A tyrosine on a loop marks one edge of this site, which continues across a hydrophobic patch to a helix bearing several charged side chains. The target is a HIT domain-containing protein from Lachnoanaerobaculum, and the binder is a helical minibinder of 76 residues.

Target sequence: MKDNNCAYCVQGDLLDKFGYPVGQMESGYLYIFKEQTKMGRVILAYKDHVSEIVDISDEERNLFFADVNKIAKVVHKVFAPSKVNYGMYGDTGCHLHMHIVPKYEGGDEWGSTFTMNPDKKYLKDSDYEEMAKIFRRDLNIEK

Starting binder: MEKKIPSKEEREAFRKLVISMNILIINYLDDEISTEKFDKEFEKYIKELEEISDSDEAKKAKEYFIEEYEEEKKKR

A model of the two together, with the target as the first chain:
């Protein structure tokens, strides 16, 4: 099911406000979160417009989390964070997605929860594309 | 078990270096740079990585890049 007001369903301009497209994985679509206070922060958006993990089958849920794990391994390998945080929040956005958030000891928000929508650090489009190329190579996916 | 925690400046330099090293590898695989230039820049980046930090993260990154580099050399 699709929703004309959902950025993940419509994509284009609505998505471009906060996400830079990387490519399609088996369970959904990978985006670089445009705010990069925590360098390497990405979002995996589930392929269908469903609200929460309880709305999908066990098999679909396991596939979604398998893709999260593949992404997190790449984040660890490429960016060497101290830890990765994971957050599924959707009070107002009713499309299942996972924030995958690298954190660095001694760095931003170490020891606390990550800020959902900070508005501090943005990169040039060429920087997002460089990051996207790295994810595509390591995940073996296309745009 | 003692852990070195790099400064903010060291972390920023580390991140830029890791991105540059990954892009260097991508450009080499895409035939955008010569083998000679790739080898020279790779050696330069590894030395820079060693100079920035002794953290566990930097050691893991060095091991990763050296392993990737050696695998690519085998294909020559």

All structures and binding effects here are computed rather than measured, and may be mistaken. Every mutation is in the binder, and each design is made from the best so far, the current lead.

R15, on the binder's first helix, rests against target M39. Is complex formation predicted to be favoured or disfavoured by R15F? Strongly favoured. F15 keeps M39 and also reaches target Y104, probably because an aromatic ring suits these largely nonpolar neighbours better than a charged group does. This design becomes the current lead.

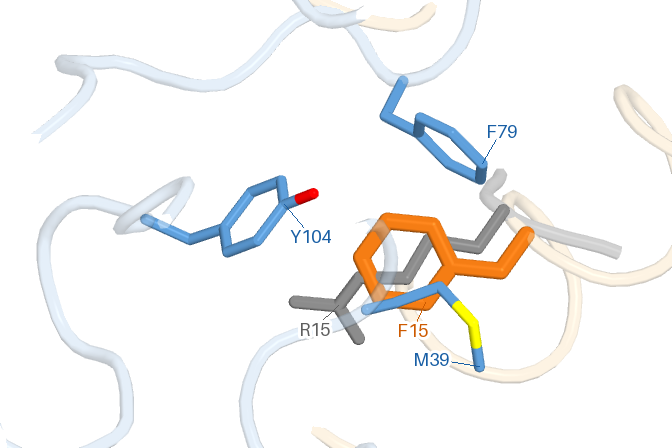
R15F beside target M39, F79 and Y104, with the old side chain gray, the new one orange and target residues blue. In every panel, a dashed line is a polar contact in that particular model; the text goes by what most predictions agree on, which may be fewer bonds.

Loop residue P6 has no lasting contact, while on the first helix V18 grazes target V78 and N22 lies against target I134. Is predicted binding impaired by P6M, V18L and N22Y together? Yes, severely. M6 stays free, L18 meets target F79, and Y22 adds target V78 and K77, hydrogen-bonding to the latter's backbone. Binder R11 loses its hydrogen bond to the backbone of target E105. Enlarging two neighbouring side chains may shift the helix, but no single mutation can be blamed.

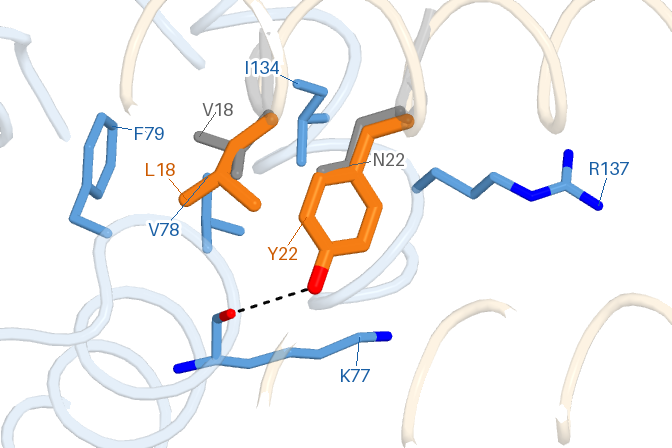
N22Y and V18L with target K77, V78, F79, I134 and R137.

F15 touches target M39 and Y104, I26 on the same helix covers target K133, I134 and R137, and Y64 on the third helix leans on target K77. Where does a design with F15M, I26V and Y64K stand against the current lead in predicted binding? Far behind. No reliable complex emerges, so there are no contacts to explain why.

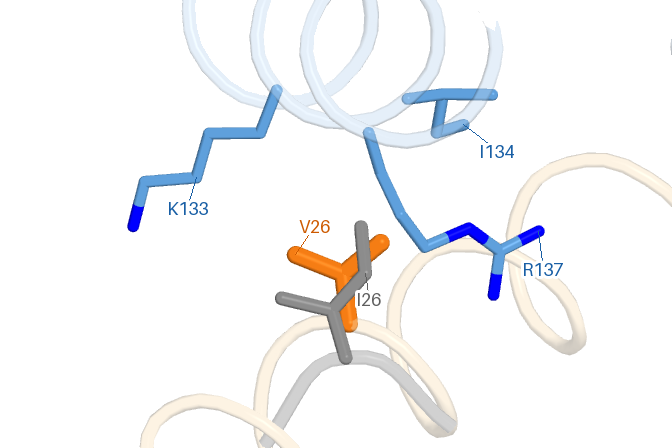
I26V with target K133, I134 and R137.

R11, early in the first helix, lies along target Y104 and hydrogen-bonds to the backbone of target E105. Does R11I favour or disfavour the modelled complex? It strongly disfavours it. I11 still touches Y104 but cannot donate that bond, and new contacts from binder V18 and E57 do not compensate. Arginine's length and polar tip probably both suit this loop.

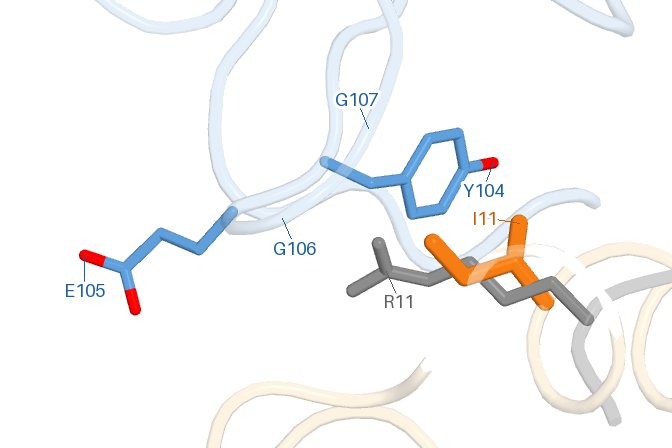
R11I with target Y104, E105, G106 and G107.

I5, in the binder's opening loop, sits against target E105. Does I5L impair predicted binding? No, it is about the same. L5 makes the same contact, suggesting that either shape fits here. The current lead keeps I5.

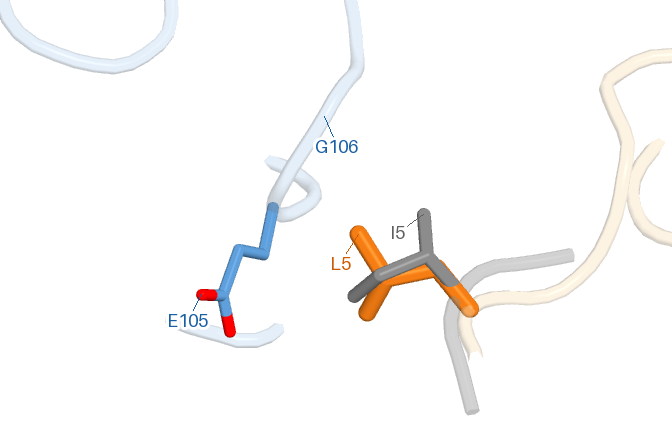
I5L with target E105 and G106.

R11 engages target Y104 and E105, V18 and N22 lie by target V78 and I134 respectively, and Y69 on the third helix has no regular partner. Where do R11I, V18L, N22Y and Y69F leave predicted binding? Far behind the current lead, with no dependable binding arrangement. R11I was costly alone and may be enough to account for this.

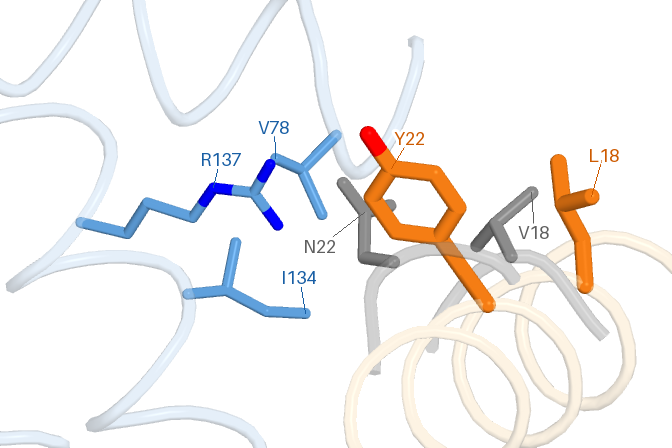
N22Y and V18L with target V78, I134 and R137.

Loop residue K3 forms a salt bridge with target E105, which I5 also touches, while F15 and I26 hold their nonpolar contacts. Is association expected to be favoured by K3E, I5L, F15H and I26V? No, it is heavily disfavoured. E3 loses the bridge, as like charges would suggest, and V26 retains only target R137. L5 and the more polar H15 keep their partners. The lost charge pairing and thinner packing could both contribute.

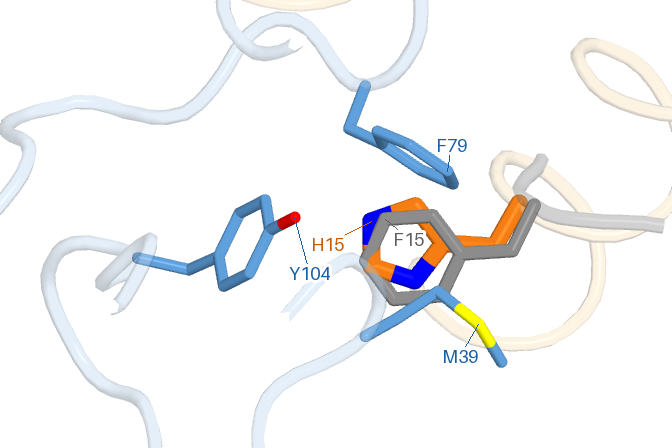
F15H with target M39, F79 and Y104.

I26 spans target I134 and the neighbouring K133 and R137, whose long side chains offer nonpolar stems. Is modelled binding impaired by I26L alone? Yes, clearly. L26 holds only K133. Leucine is the same size as isoleucine, so the position of the branch seems to matter.

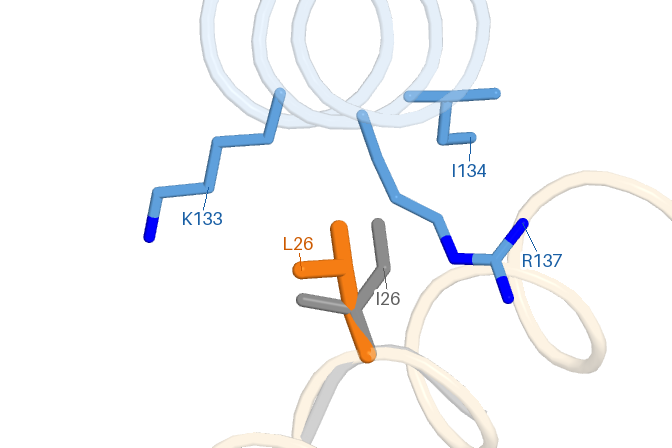
I26L with target K133, I134 and R137.

F15 meets target M39 and Y104, N22 and I23 share target I134, I23 also touches target E130, and E57 on the third helix brushes target A80. How does a design with F15W, N22G, I23A and E57R compare in predicted binding? It falls far behind, without a credible docked structure. Glycine and alanine remove packing surface and tryptophan may crowd its site, but these are only guesses.

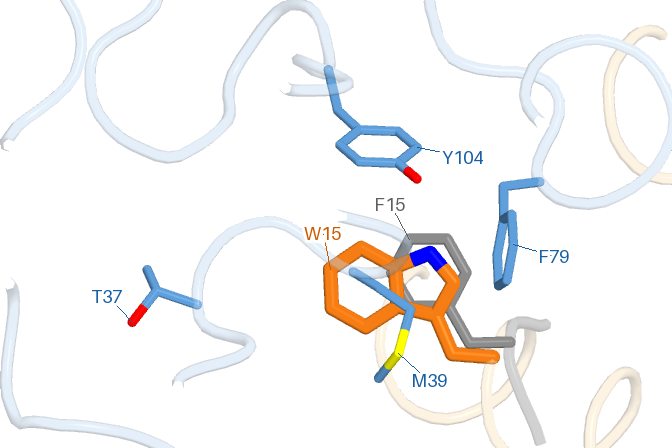
F15W with target T37, M39, F79 and Y104.

N22 touches target I134, Y64 rests on target K77, and E68 on the third helix pairs with target R137. Do N22Y, Y64N and E68D favour or disfavour the predicted complex? They clearly favour it. Y22 spreads over target K77, V78 and I134, and N64 hydrogen-bonds to the K77 backbone. D68 bridges both K77 and R137, despite lying near the like charge of target D138.

N22Y also appeared in designs that fared poorly, so its company seems to matter. Perhaps shrinking residue 64 leaves room for the ring, or V18 is a better neighbour than leucine. All three mutations enter the current lead.

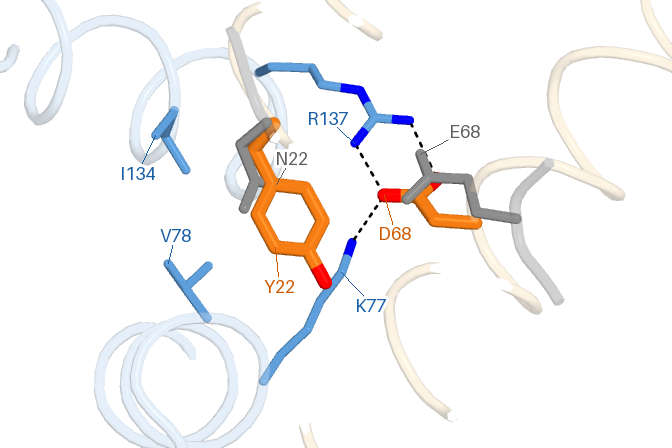
N22Y and E68D with target K77, V78, I134 and R137.

On the first helix, E12 skims target K121, F15 contacts target M39 and Y104, and V18 grazes target V78 and F79. On the third, E72 pairs with target R137. Is binding expected to suffer from E12D, F15S, V18I and E72L? Yes, greatly. D12 gains a salt bridge to K121 and I18 settles on V78, but S15 scarcely reaches M39, L72 loses its partner, and binder N64 leaves target K77. Losing the ring and the polar links plausibly outweighs the gains.

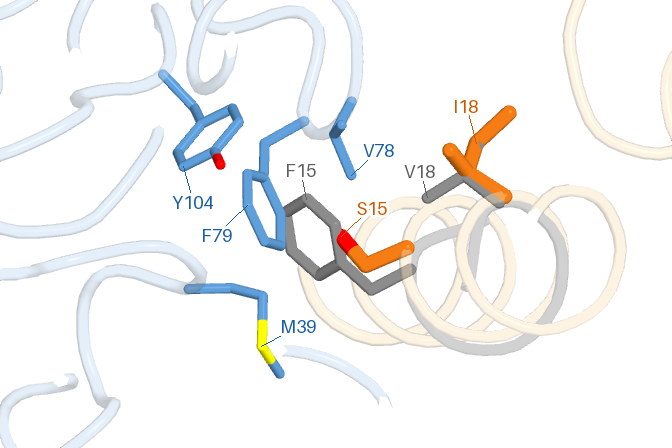
F15S and V18I with target M39, V78, F79 and Y104.

I25 on the first helix brushes target R137, E57 rests on target A80, N64 bonds to target K77, and E72 bridges to R137. Where do I25M, E57G, N64S and E72Y place a design in predicted binding? Far behind the current lead. M25 makes no lasting contact, and the other new side chains or backbone positions only skim the target. The lost hydrogen bond and salt bridge may contribute, as may reduced packing by binder I19 and I23.

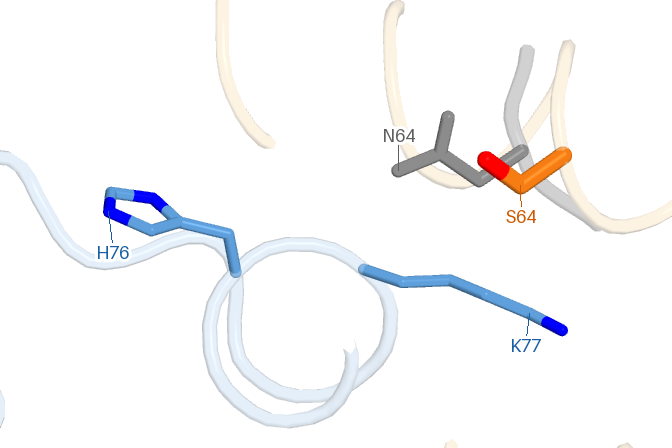
N64S with target H76 and K77.

R11 engages the target's Y104 loop, I19 on the first helix nestles among target F79, E130, M131 and I134, and N64 and D68 both hold target K77. Is the computed complex favoured by R11I, I19V, N64Y and D68E? No, it is strongly disfavoured, and no trustworthy arrangement appears. With R11I present, little can be concluded about the others.

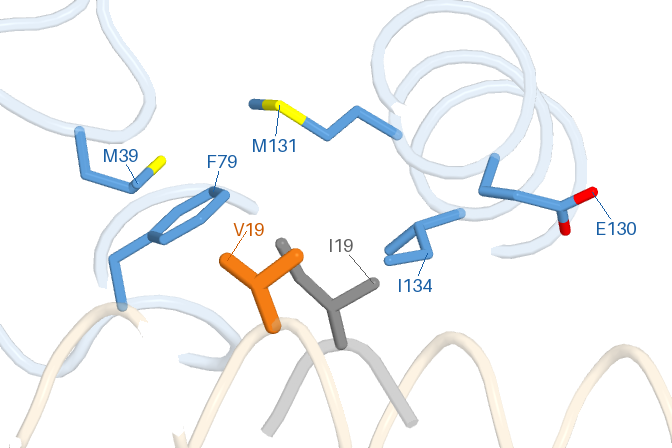
I19V with target M39, F79, E130, M131 and I134.

K59, on the third helix, has no steady contact with the target. Does K59L impair predicted binding? No, it is essentially preserved. L59 also stays clear of the interface, which probably explains the indifference. The current lead keeps K59.

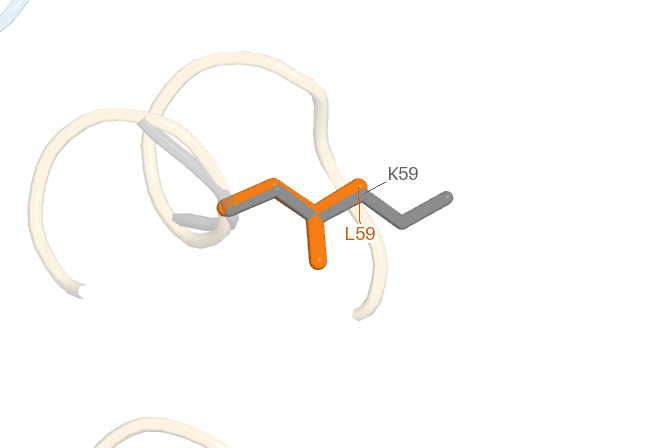
K59L, with no target residue close enough to be drawn.

In the current lead, R11 still touches target Y104 and bonds to the backbone of target E105. Where does R11I alone stand in predicted binding on this background? Far behind. I11 merely grazes target M39, and binder F15 moves from Y104 toward target F79 and M131. Again, a short, branched side chain seems a poor substitute for arginine beside this loop.

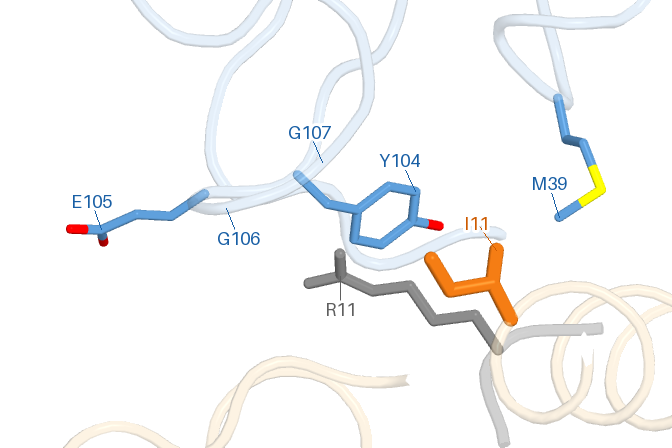
R11I with target M39, Y104, E105, G106 and G107.

F14 on the first helix rests on target F79, while K16 and S20 on that helix and P6 in the loop have no regular partners. Is complex formation predicted to be favoured or disfavoured by P6M, F14M, K16M and S20K? Clearly favoured. M6 and M14 both settle on target Y104, M16 brushes target D127, and K20 stays free. Binder F15 leaves Y104 and gains target F79 and L123.

Flexible methionines may cover the tyrosine while the phenylalanine fills the adjacent patch, though no mutation is tested alone. R11 keeps Y104 but loses its hydrogen bond, so that bond may not be arginine's whole value. All four mutations are kept.

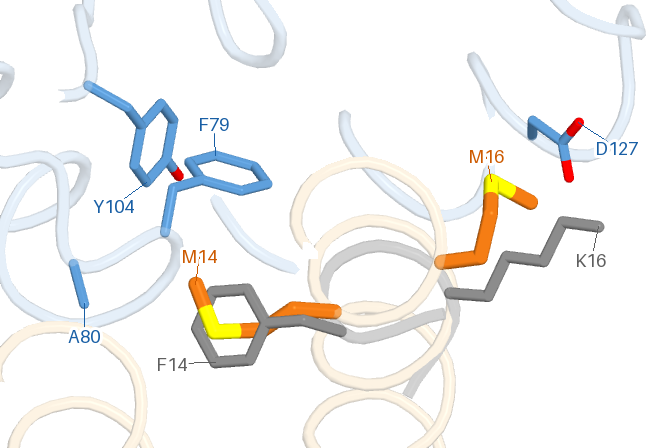
F14M and K16M with target F79, A80, Y104 and D127.

This design is the best overall, with a confidently modelled interface and predicted binding far better than the start. It carries P6M, F14M, R15F, K16M, S20K, N22Y, Y64N and E68D.

Final binder: MEKKIMSKEEREAMFMLVIKMYILIINYLDDEISTEKFDKEFEKYIKELEEISDSDEAKKAKENFIEDYEEEKKKR

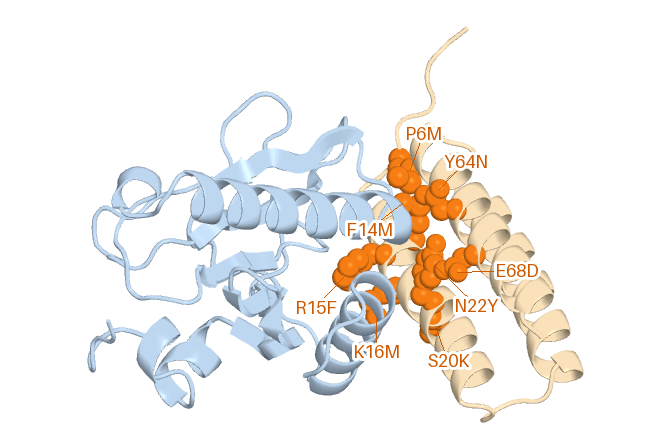
The whole final complex, with the target pale blue, the binder pale orange and side chains that differ from the start as orange spheres.

For this target, the predictions favour a largely nonpolar face on the binder's first helix. The firmest evidence is for phenylalanine at 15 near target M39, arginine at 11 against target Y104, and isoleucine at 26 across target K133, I134 and R137. Binder V18, I19 and I23 fill out that face.

Supported only in combination are methionines at 6 and 14 around target Y104, and tyrosine at 22 with asparagine at 64 and aspartate at 68 around target K77. The best design also pairs binder K3, E12 and E72 with the opposite charges of target E105, K121 and R137, respectively.

The predictions argue against isoleucine at 11 and leucine at 26. Less directly, they discourage leucine at 18, replacing F15, and removing the polar links to target K77 and R137.